User: The target is CcbP, a calcium-binding protein from Anabaena: MEIIVDAYGPEEQAIGWYCYLENNLQFPFSARYIDRRPRSGCDIVREVTVTGLAELEECEAEIYVLIDWDGDPLPVPLRKVDPFTTDEKTLEAVGDWHYWVDQGYGYT
The starting nanobody, numbered sequentially, is: QVQLQESGGGLVQPGGSLRLSCAASGDIDGIVALGWYRQSPGKQRELVATISADGYPSHVYSVKGRFTISRENAKNAWYLQMNSLKPEDTGVYYCHARDFDPDSSWGQGTQVTVSS

Predicted complex (target, then binder):
Amino acid sequence: MEIIVDAYGPEEQAIGWYCYLENNLQFPFSARYIDRRPRSGCDIVREVTVTGLAELEECEAEIYVLIDWDGDPLPVPLRKVDPFTTDEKTLEAVGDWHYWVDQGYGYT
Amino acid sequence: QVQLQESGGGLVQPGGSLRLSCAASGDIDGIVALGWYRQSPGKQRELVATISADGYPSHVYSVKGRFTISRENAKNAWYLQMNSLKPEDTGVYYCHARDFDPDSSWGQGTQVTVSS
């Protein structure tokens, strides 16, 4: 694992993750979006519907998903999205991404 | 509540450029994303571009490559750089802030007119 991580930059790893997530996430799904409020110090949690993956921009290492916000798609980082669907593939795939990010991978 | 004020609109010839600004005040830490919308005469207001609080920009196909949304954190301001303007870009441009639980905030709008 460490050798593979050292051999690939975060952008290349994000492309691999994007493909994995695209093949394994079952849209739409329900999730909690967690927004950290720096001034108040309290996290804000909002239930959202996740409707797809956002396009992977050039040189971007972070994976974004689209949430439905009053009929408009809104890109937010997948790391801030906590699914509560019954779909096992979606729960596993998001959990895998969260584990990867929590190890310090996926950022430049 | 967030208060929004657009500026930078005007009259410009086809092929010209304008930079729209959206200044925000109030509870700006709660903004999840900002969007630019436009309303052409006789049409519904339509999304043009968004930028998330984390800085992820998105543009609709009709303006991709010509318009660029951006944020200047030090000034609590968002911009829409509009290049290669066409007559069909004519309309009132609005900024719109998305935040948790309060009503969505809209600016008053700024007129953009592209004509020879």

Expert: Every structure and outcome here is computed, with no lab measurement behind it.

User: Is R98→H expected to increase the binder's affinity?

Expert: Yes, an increase is expected. In CDR3, R98 forms salt bridges with the target's D70 and D72 and contacts its W69. Histidine gives up the bridges and lies against W69 and L74, so a compact ring may suit this hydrophobic patch better. This mutant becomes the working design.

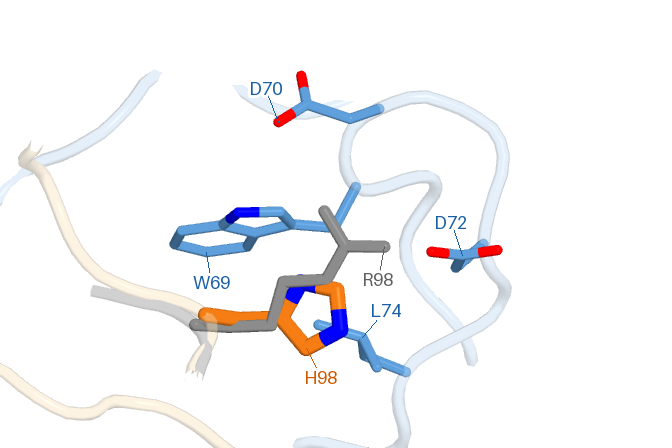
R98→H, with the old side chain gray, the new one orange, and target W69, D70, D72 and L74 blue. Each close-up shows one of several predicted models, with close polar atoms joined by dashes; some don't hold up in repeat predictions, and the text doesn't count them.

User: Does G30→D/F100→Y bind more strongly than the working design, or more weakly?

Expert: More strongly, by prediction. In CDR1, glycine hardly reaches the target, whereas D30 pairs with its R37. In CDR3, tyrosine keeps phenylalanine's packing on target I44 and W69, leaves R46 and adds a hydrogen bond to D35. Either could account for the gain, and both carry forward.

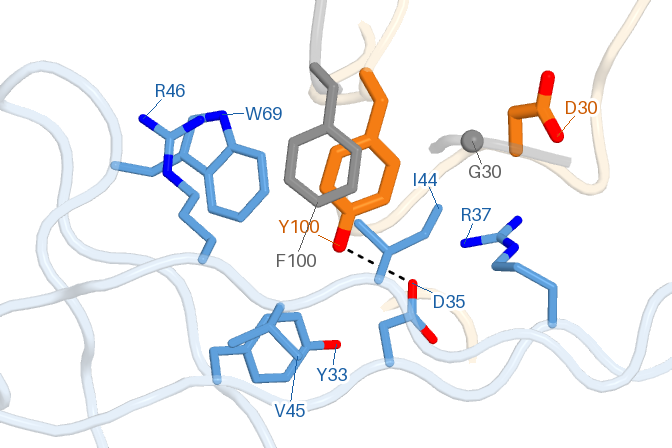
G30→D/F100→Y near target D35, R37, I44 and W69.

User: Is D29→E/D30→L/Y56→E likely to harm binding?

Expert: Yes, severe harm is predicted, and no reliable pose emerges. Leucine cannot keep D30's salt bridge, and glutamate replaces a CDR2 ring that rests on the target's E57, E60 and Y64. Charge repulsion there is plausible.

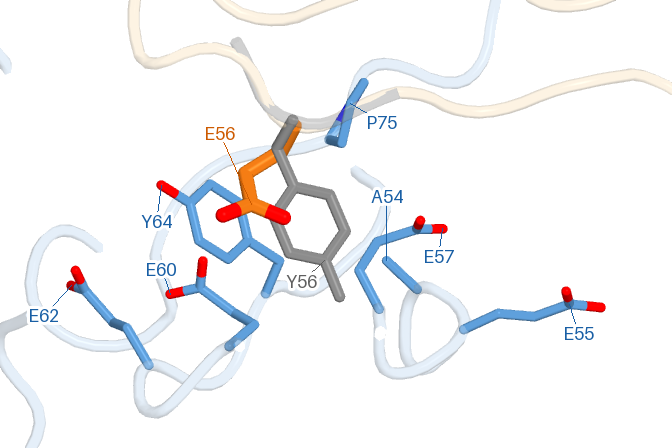
Y56→E laid onto the earlier pose, near target E57, E60 and Y64.

User: Should A33→L go into affinity maturation?

Expert: Not on its own; it is predicted to undermine binding. This CDR1 alanine touches target L74, and leucine also reaches W69 and V76. However, the binder shifts and loses contacts with the target's P73, P75 and Y64, which may outweigh the added packing.

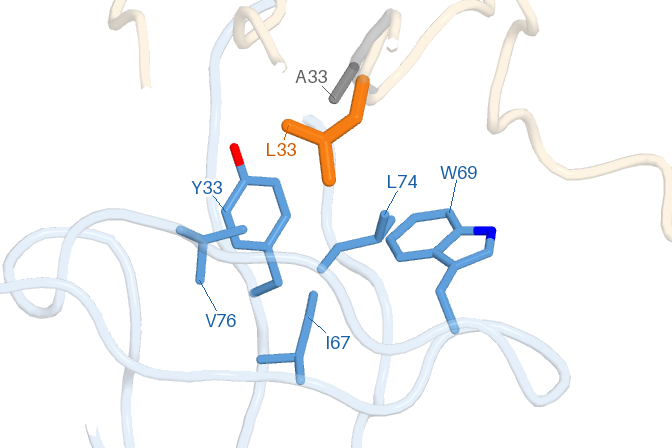
A33→L near target W69, L74 and V76, with the old binder laid onto the new pose.

User: Is D54→E/D99→I/Y100→W expected to raise affinity?

Expert: No, a decrease is expected. In CDR2, E54 trades aspartate's hydrogen bond to target Y64 for a salt bridge with K80. Tryptophan spreads across more of the target but loses the bond to its D35, while position 99 still only grazes W69. The lost hydrogen bonds may be the cost.

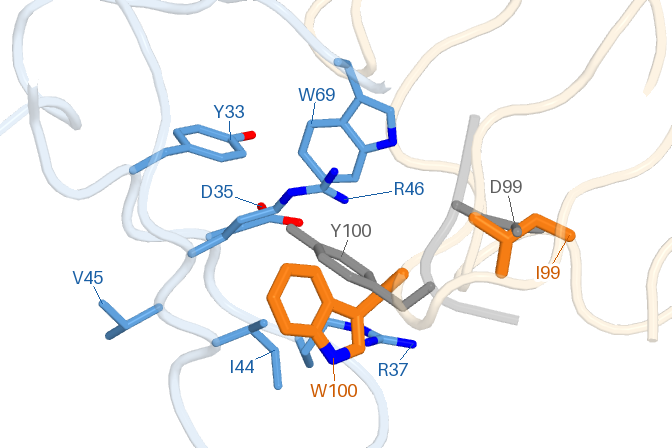
D99→I/Y100→W near target D35, R37, I44 and W69.

User: Is D29→E/Y56→S/S58→Q a stronger binder or a weaker one?

Expert: A much weaker one, as modelled. Serine still touches target Y64 but loses tyrosine's hydrogen bonds to the E55 and E57 backbone. Position 29 lets go of target R37, and position 58 moves from P75 to L66. Removing the large ring is a plausible cause, though not isolated.

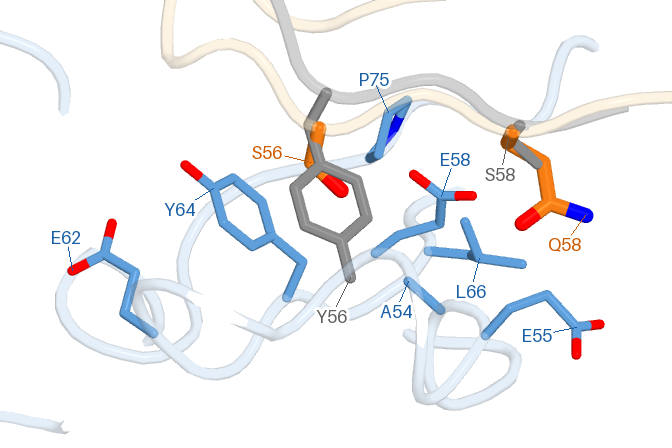
Y56→S/S58→Q near target E55, Y64, L66 and P75.

User: Is D29→L/D99→K/Y100→E likely to be harmful?

Expert: No, the prediction is neutral. L29 keeps the backbone bond to target R37, and K99 gains one to W69. That may offset E100 touching only target I44 and the binder's D30 losing its salt bridge. The working design stays.

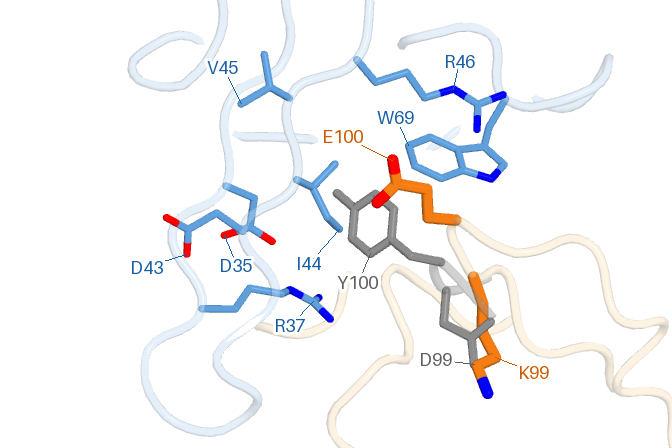
D99→K/Y100→E near target D35, I44 and W69.

User: Does D30→S/A33→V belong in the maturation round?

Expert: No, computed binding weakens. Serine gives up the salt bridge to target R37, and valine meets target Y33 instead of L74. The pose moves, dropping contacts with the target's D72 and P73. Either substitution could be responsible.

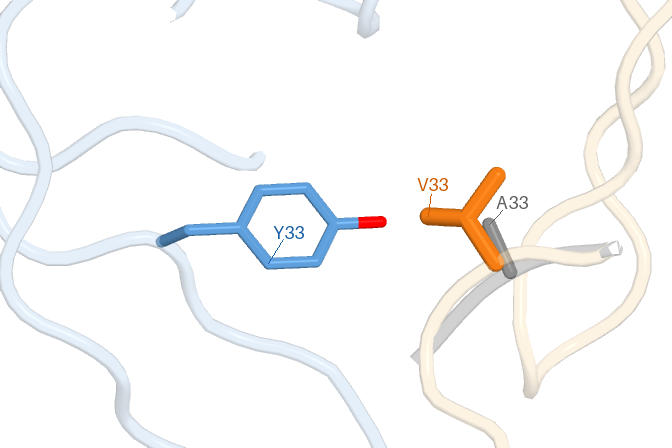
A33→V beside target Y33, with the old binder laid onto the new pose.

User: Is P57→V expected to increase affinity?

Expert: No, it is expected to lower it. The binder's proline rests on target E57, which valine scarcely touches. Neighbouring contacts rearrange, and hydrogen bonds to target E57 and Y64 disappear, suggesting that proline's rigidity positions CDR2 in this pose.

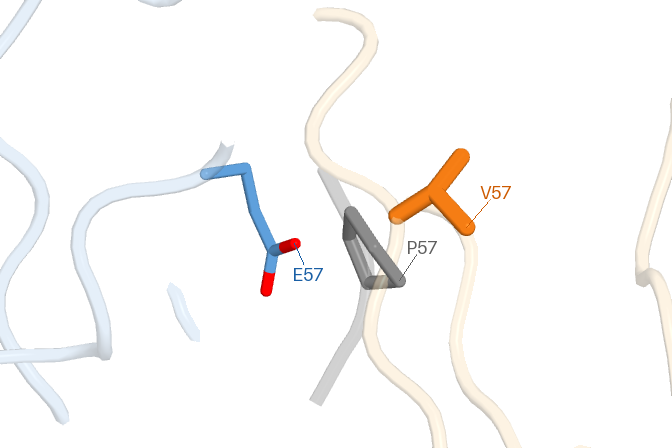
P57→V beside target E57.

User: Which describes Y56→R/S58→N/Y100→H, stronger or weaker?

Expert: Weaker, according to the prediction. Arginine forms salt bridges with target E57 and E60 but loses tyrosine's bond to the E57 backbone. N58 still touches target P75, and H100 still bonds to D35. With so much retained, the contacts do not readily explain the decline.

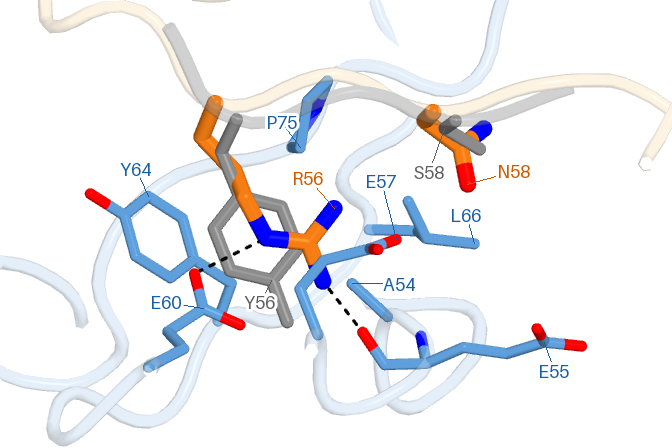
Y56→R/S58→N near target E57, E60, Y64 and P75.

User: Is S52→T/G55→D/H98→K likely to hurt binding?

Expert: Yes, harm is predicted. Lysine gains a salt bridge to target D72 but loses histidine's contact with L74. In CDR2, position 52 moves from target P75 to L74, and position 55 remains out of contact. CDR1 also loses its hold on target R37 and Y33, perhaps cancelling any benefit.

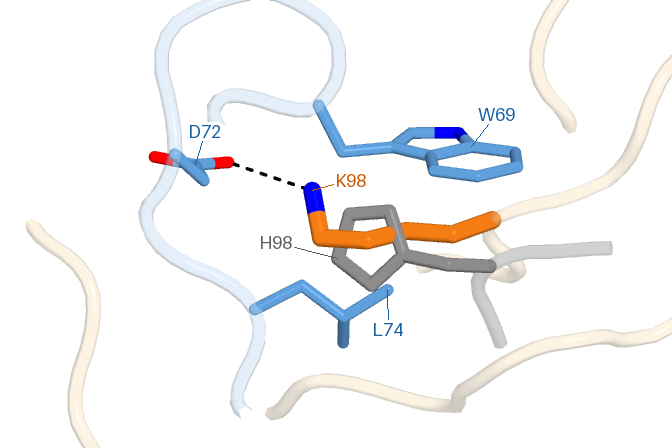
H98→K near target W69, D72 and L74.

User: Should S52→D/Y100→K go forward for maturation?

Expert: No, it is predicted to undermine binding badly. D52 leaves target P75 for K80, and K100 keeps only I44, losing D35 and W69. The binder shifts and loses its salt bridge to target R37. Glutamate at 100 is tolerated in another mutant, so losing the ring is probably not the whole explanation.

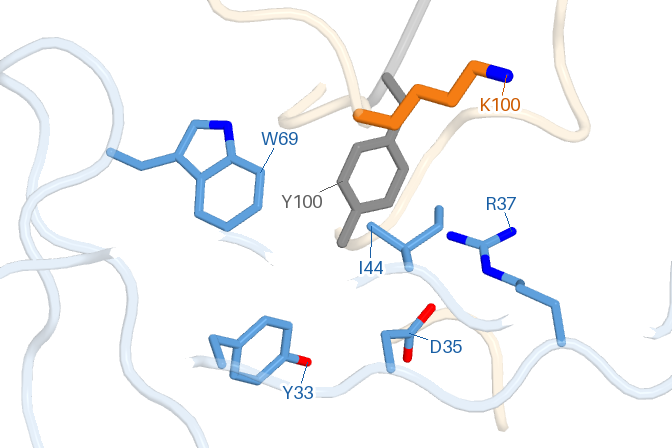
Y100→K near target D35, R37, I44 and W69.

User: Is D29→Y/V32→K/S52→H expected to improve affinity?

Expert: No, a large decrease is expected, without a trustworthy pose. In CDR1, V32 sits against the target's Y33 and W69, where a charge may fit poorly. Histidine could also crowd the spot where serine meets target P75.

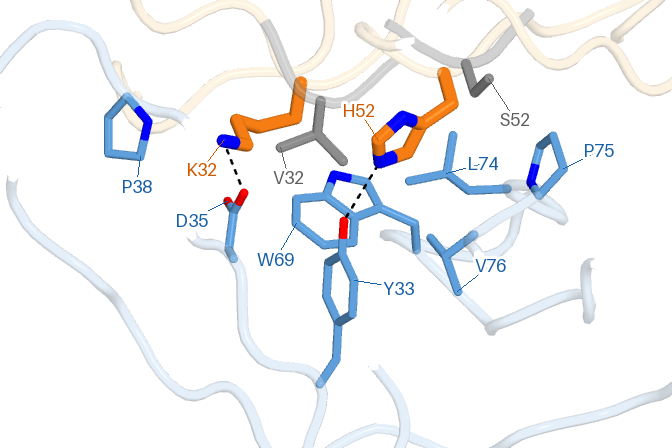
V32→K/S52→H near target Y33, W69 and P75.

User: Does V32→L/Y56→F/P57→I come out stronger or weaker?

Expert: Far weaker in the prediction, and the placement is too uncertain to read contacts. Leucine adds bulk by target W69, phenylalanine lacks the hydroxyl available to bond with the target's backbone, and isoleucine loosens CDR2. Any of these could contribute.

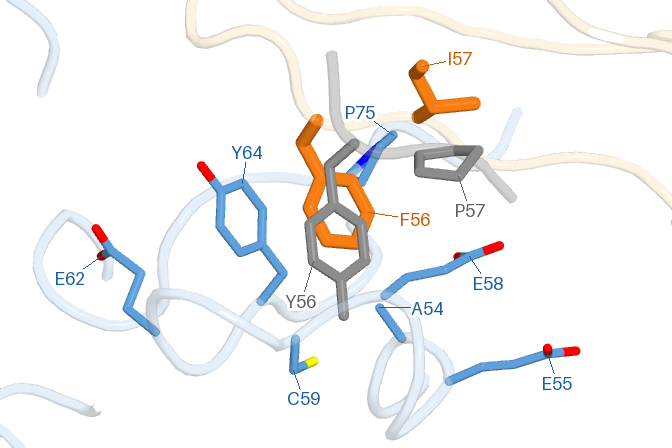
Y56→F/P57→I near target E55, Y64 and P75.

User: Is A33→L/P57→V/P102→L likely to be harmful?

Expert: No, a large benefit is predicted. In CDR3, P102 has no stable contact, while leucine reaches target W69. The pose shifts, with the binder's V32 joining L33 on target L74 and V57 only brushing target E57. Since A33→L and P57→V are each unfavorable alone, L102 may enable the new fit, but it is never tried by itself. All three enter the working design.

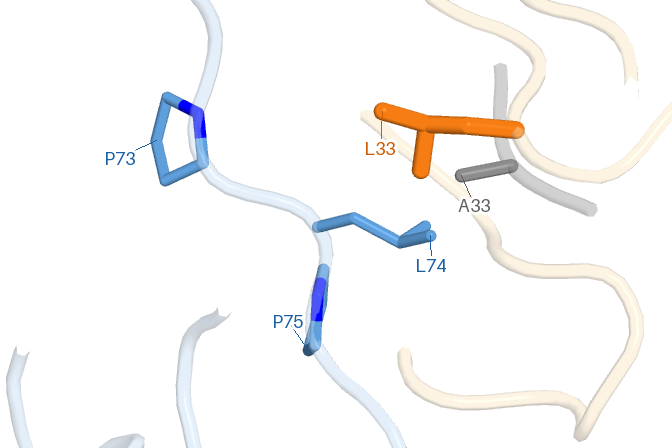
A33→L near target P73, L74 and P75.

User: Should D29→A/Y100→F/L102→V enter the maturation round?

Expert: No, modelled binding falls sharply. A29 loses target R39, and the shorter V102 loses W69. Phenylalanine leaves tyrosine's site by target R37 and P38 for Y33, W69 and L74. The pose shifts and D30's salt bridge breaks, suggesting that these contacts depend on one another.

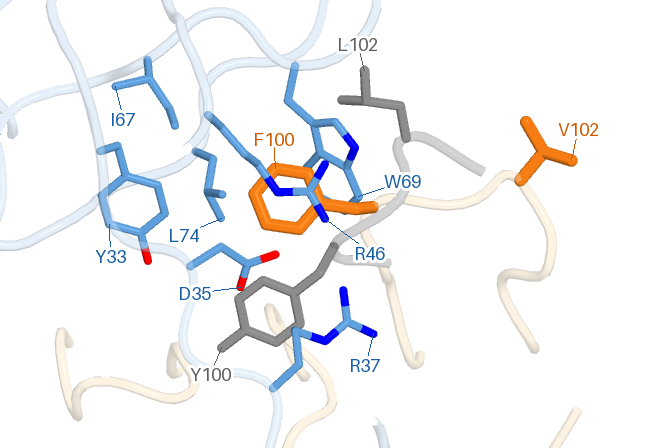
Y100→F/L102→V near target R37, R46, W69 and L74.

User: Is L33→A/H98→K expected to strengthen binding?

Expert: No, a decrease is expected. Alanine barely reaches target L74. Lysine turns histidine's hydrogen bond with target D72 into a salt bridge but leaves W69. Thinner packing on this hydrophobic patch is a plausible reason.

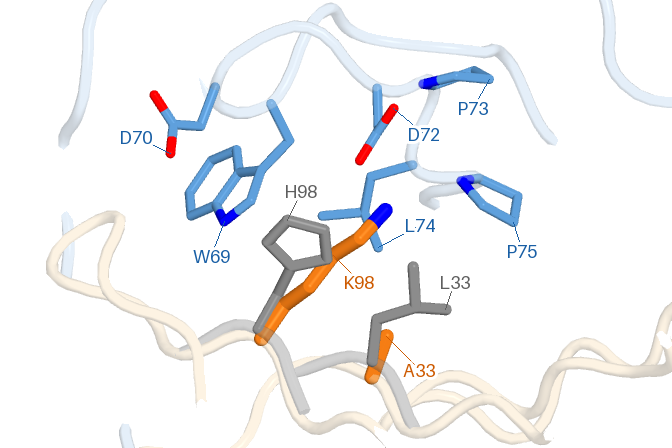
L33→A/H98→K near target W69, D72 and L74.

User: Is V32→A/L33→I/S52→H the stronger binder or the weaker?

Expert: By prediction, much the weaker. A32 loses target W69 and L74, although I33 stays on L74. H52 bonds to the backbone of target P75, which serine only skims, but the binder shifts and its D54 leaves target Y64. Lost packing and added bulk may both matter.

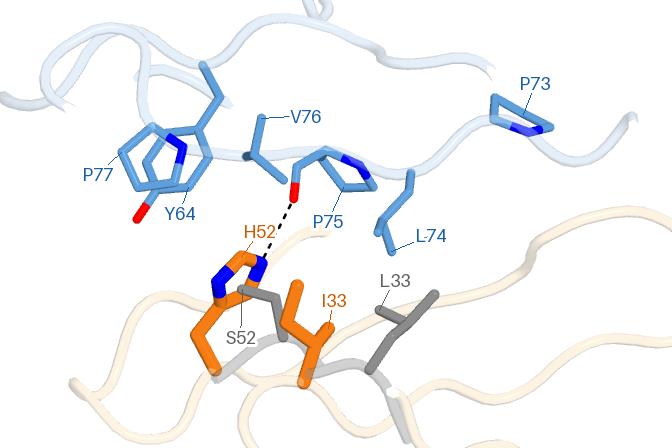
L33→I/S52→H near target Y64, L74 and P75.

User: Which design is best overall, and what does this target want?

Expert: The best carries G30→D/A33→L/P57→V/R98→H/F100→Y/P102→L. It has a confidently modelled interface and is predicted to bind far better than the start: QVQLQESGGGLVQPGGSLRLSCAASGDIDDIVLLGWYRQSPGKQRELVATISADGYVSHVYSVKGRFTISRENAKNAWYLQMNSLKPEDTGVYYCHAHDYDLDSSWGQGTQVTVSS

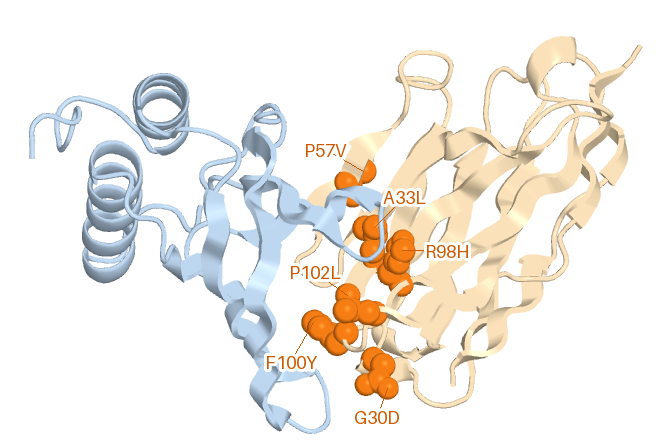
The final complex, with the target pale blue, the binder pale orange and the changed side chains as orange spheres.

The predictions favor covering the target's W69 and L74 with hydrophobic side chains at binder positions 32, 33 and 102, plus histidine at 98, which also bonds to target D72. They favor acidic D30 and D101 facing the target's basic R37 and R46, with Y100 packed alongside. In CDR2, they favor tyrosine at 56 against target Y64 and P75, with D54 reaching K80.

They disfavor arginine or lysine at 98 and, less certainly because the substitutions come in groups, replacing V32, S52 or Y56. An extra salt bridge does not guarantee a predicted gain, and L33 and V57 are favored only together with L102.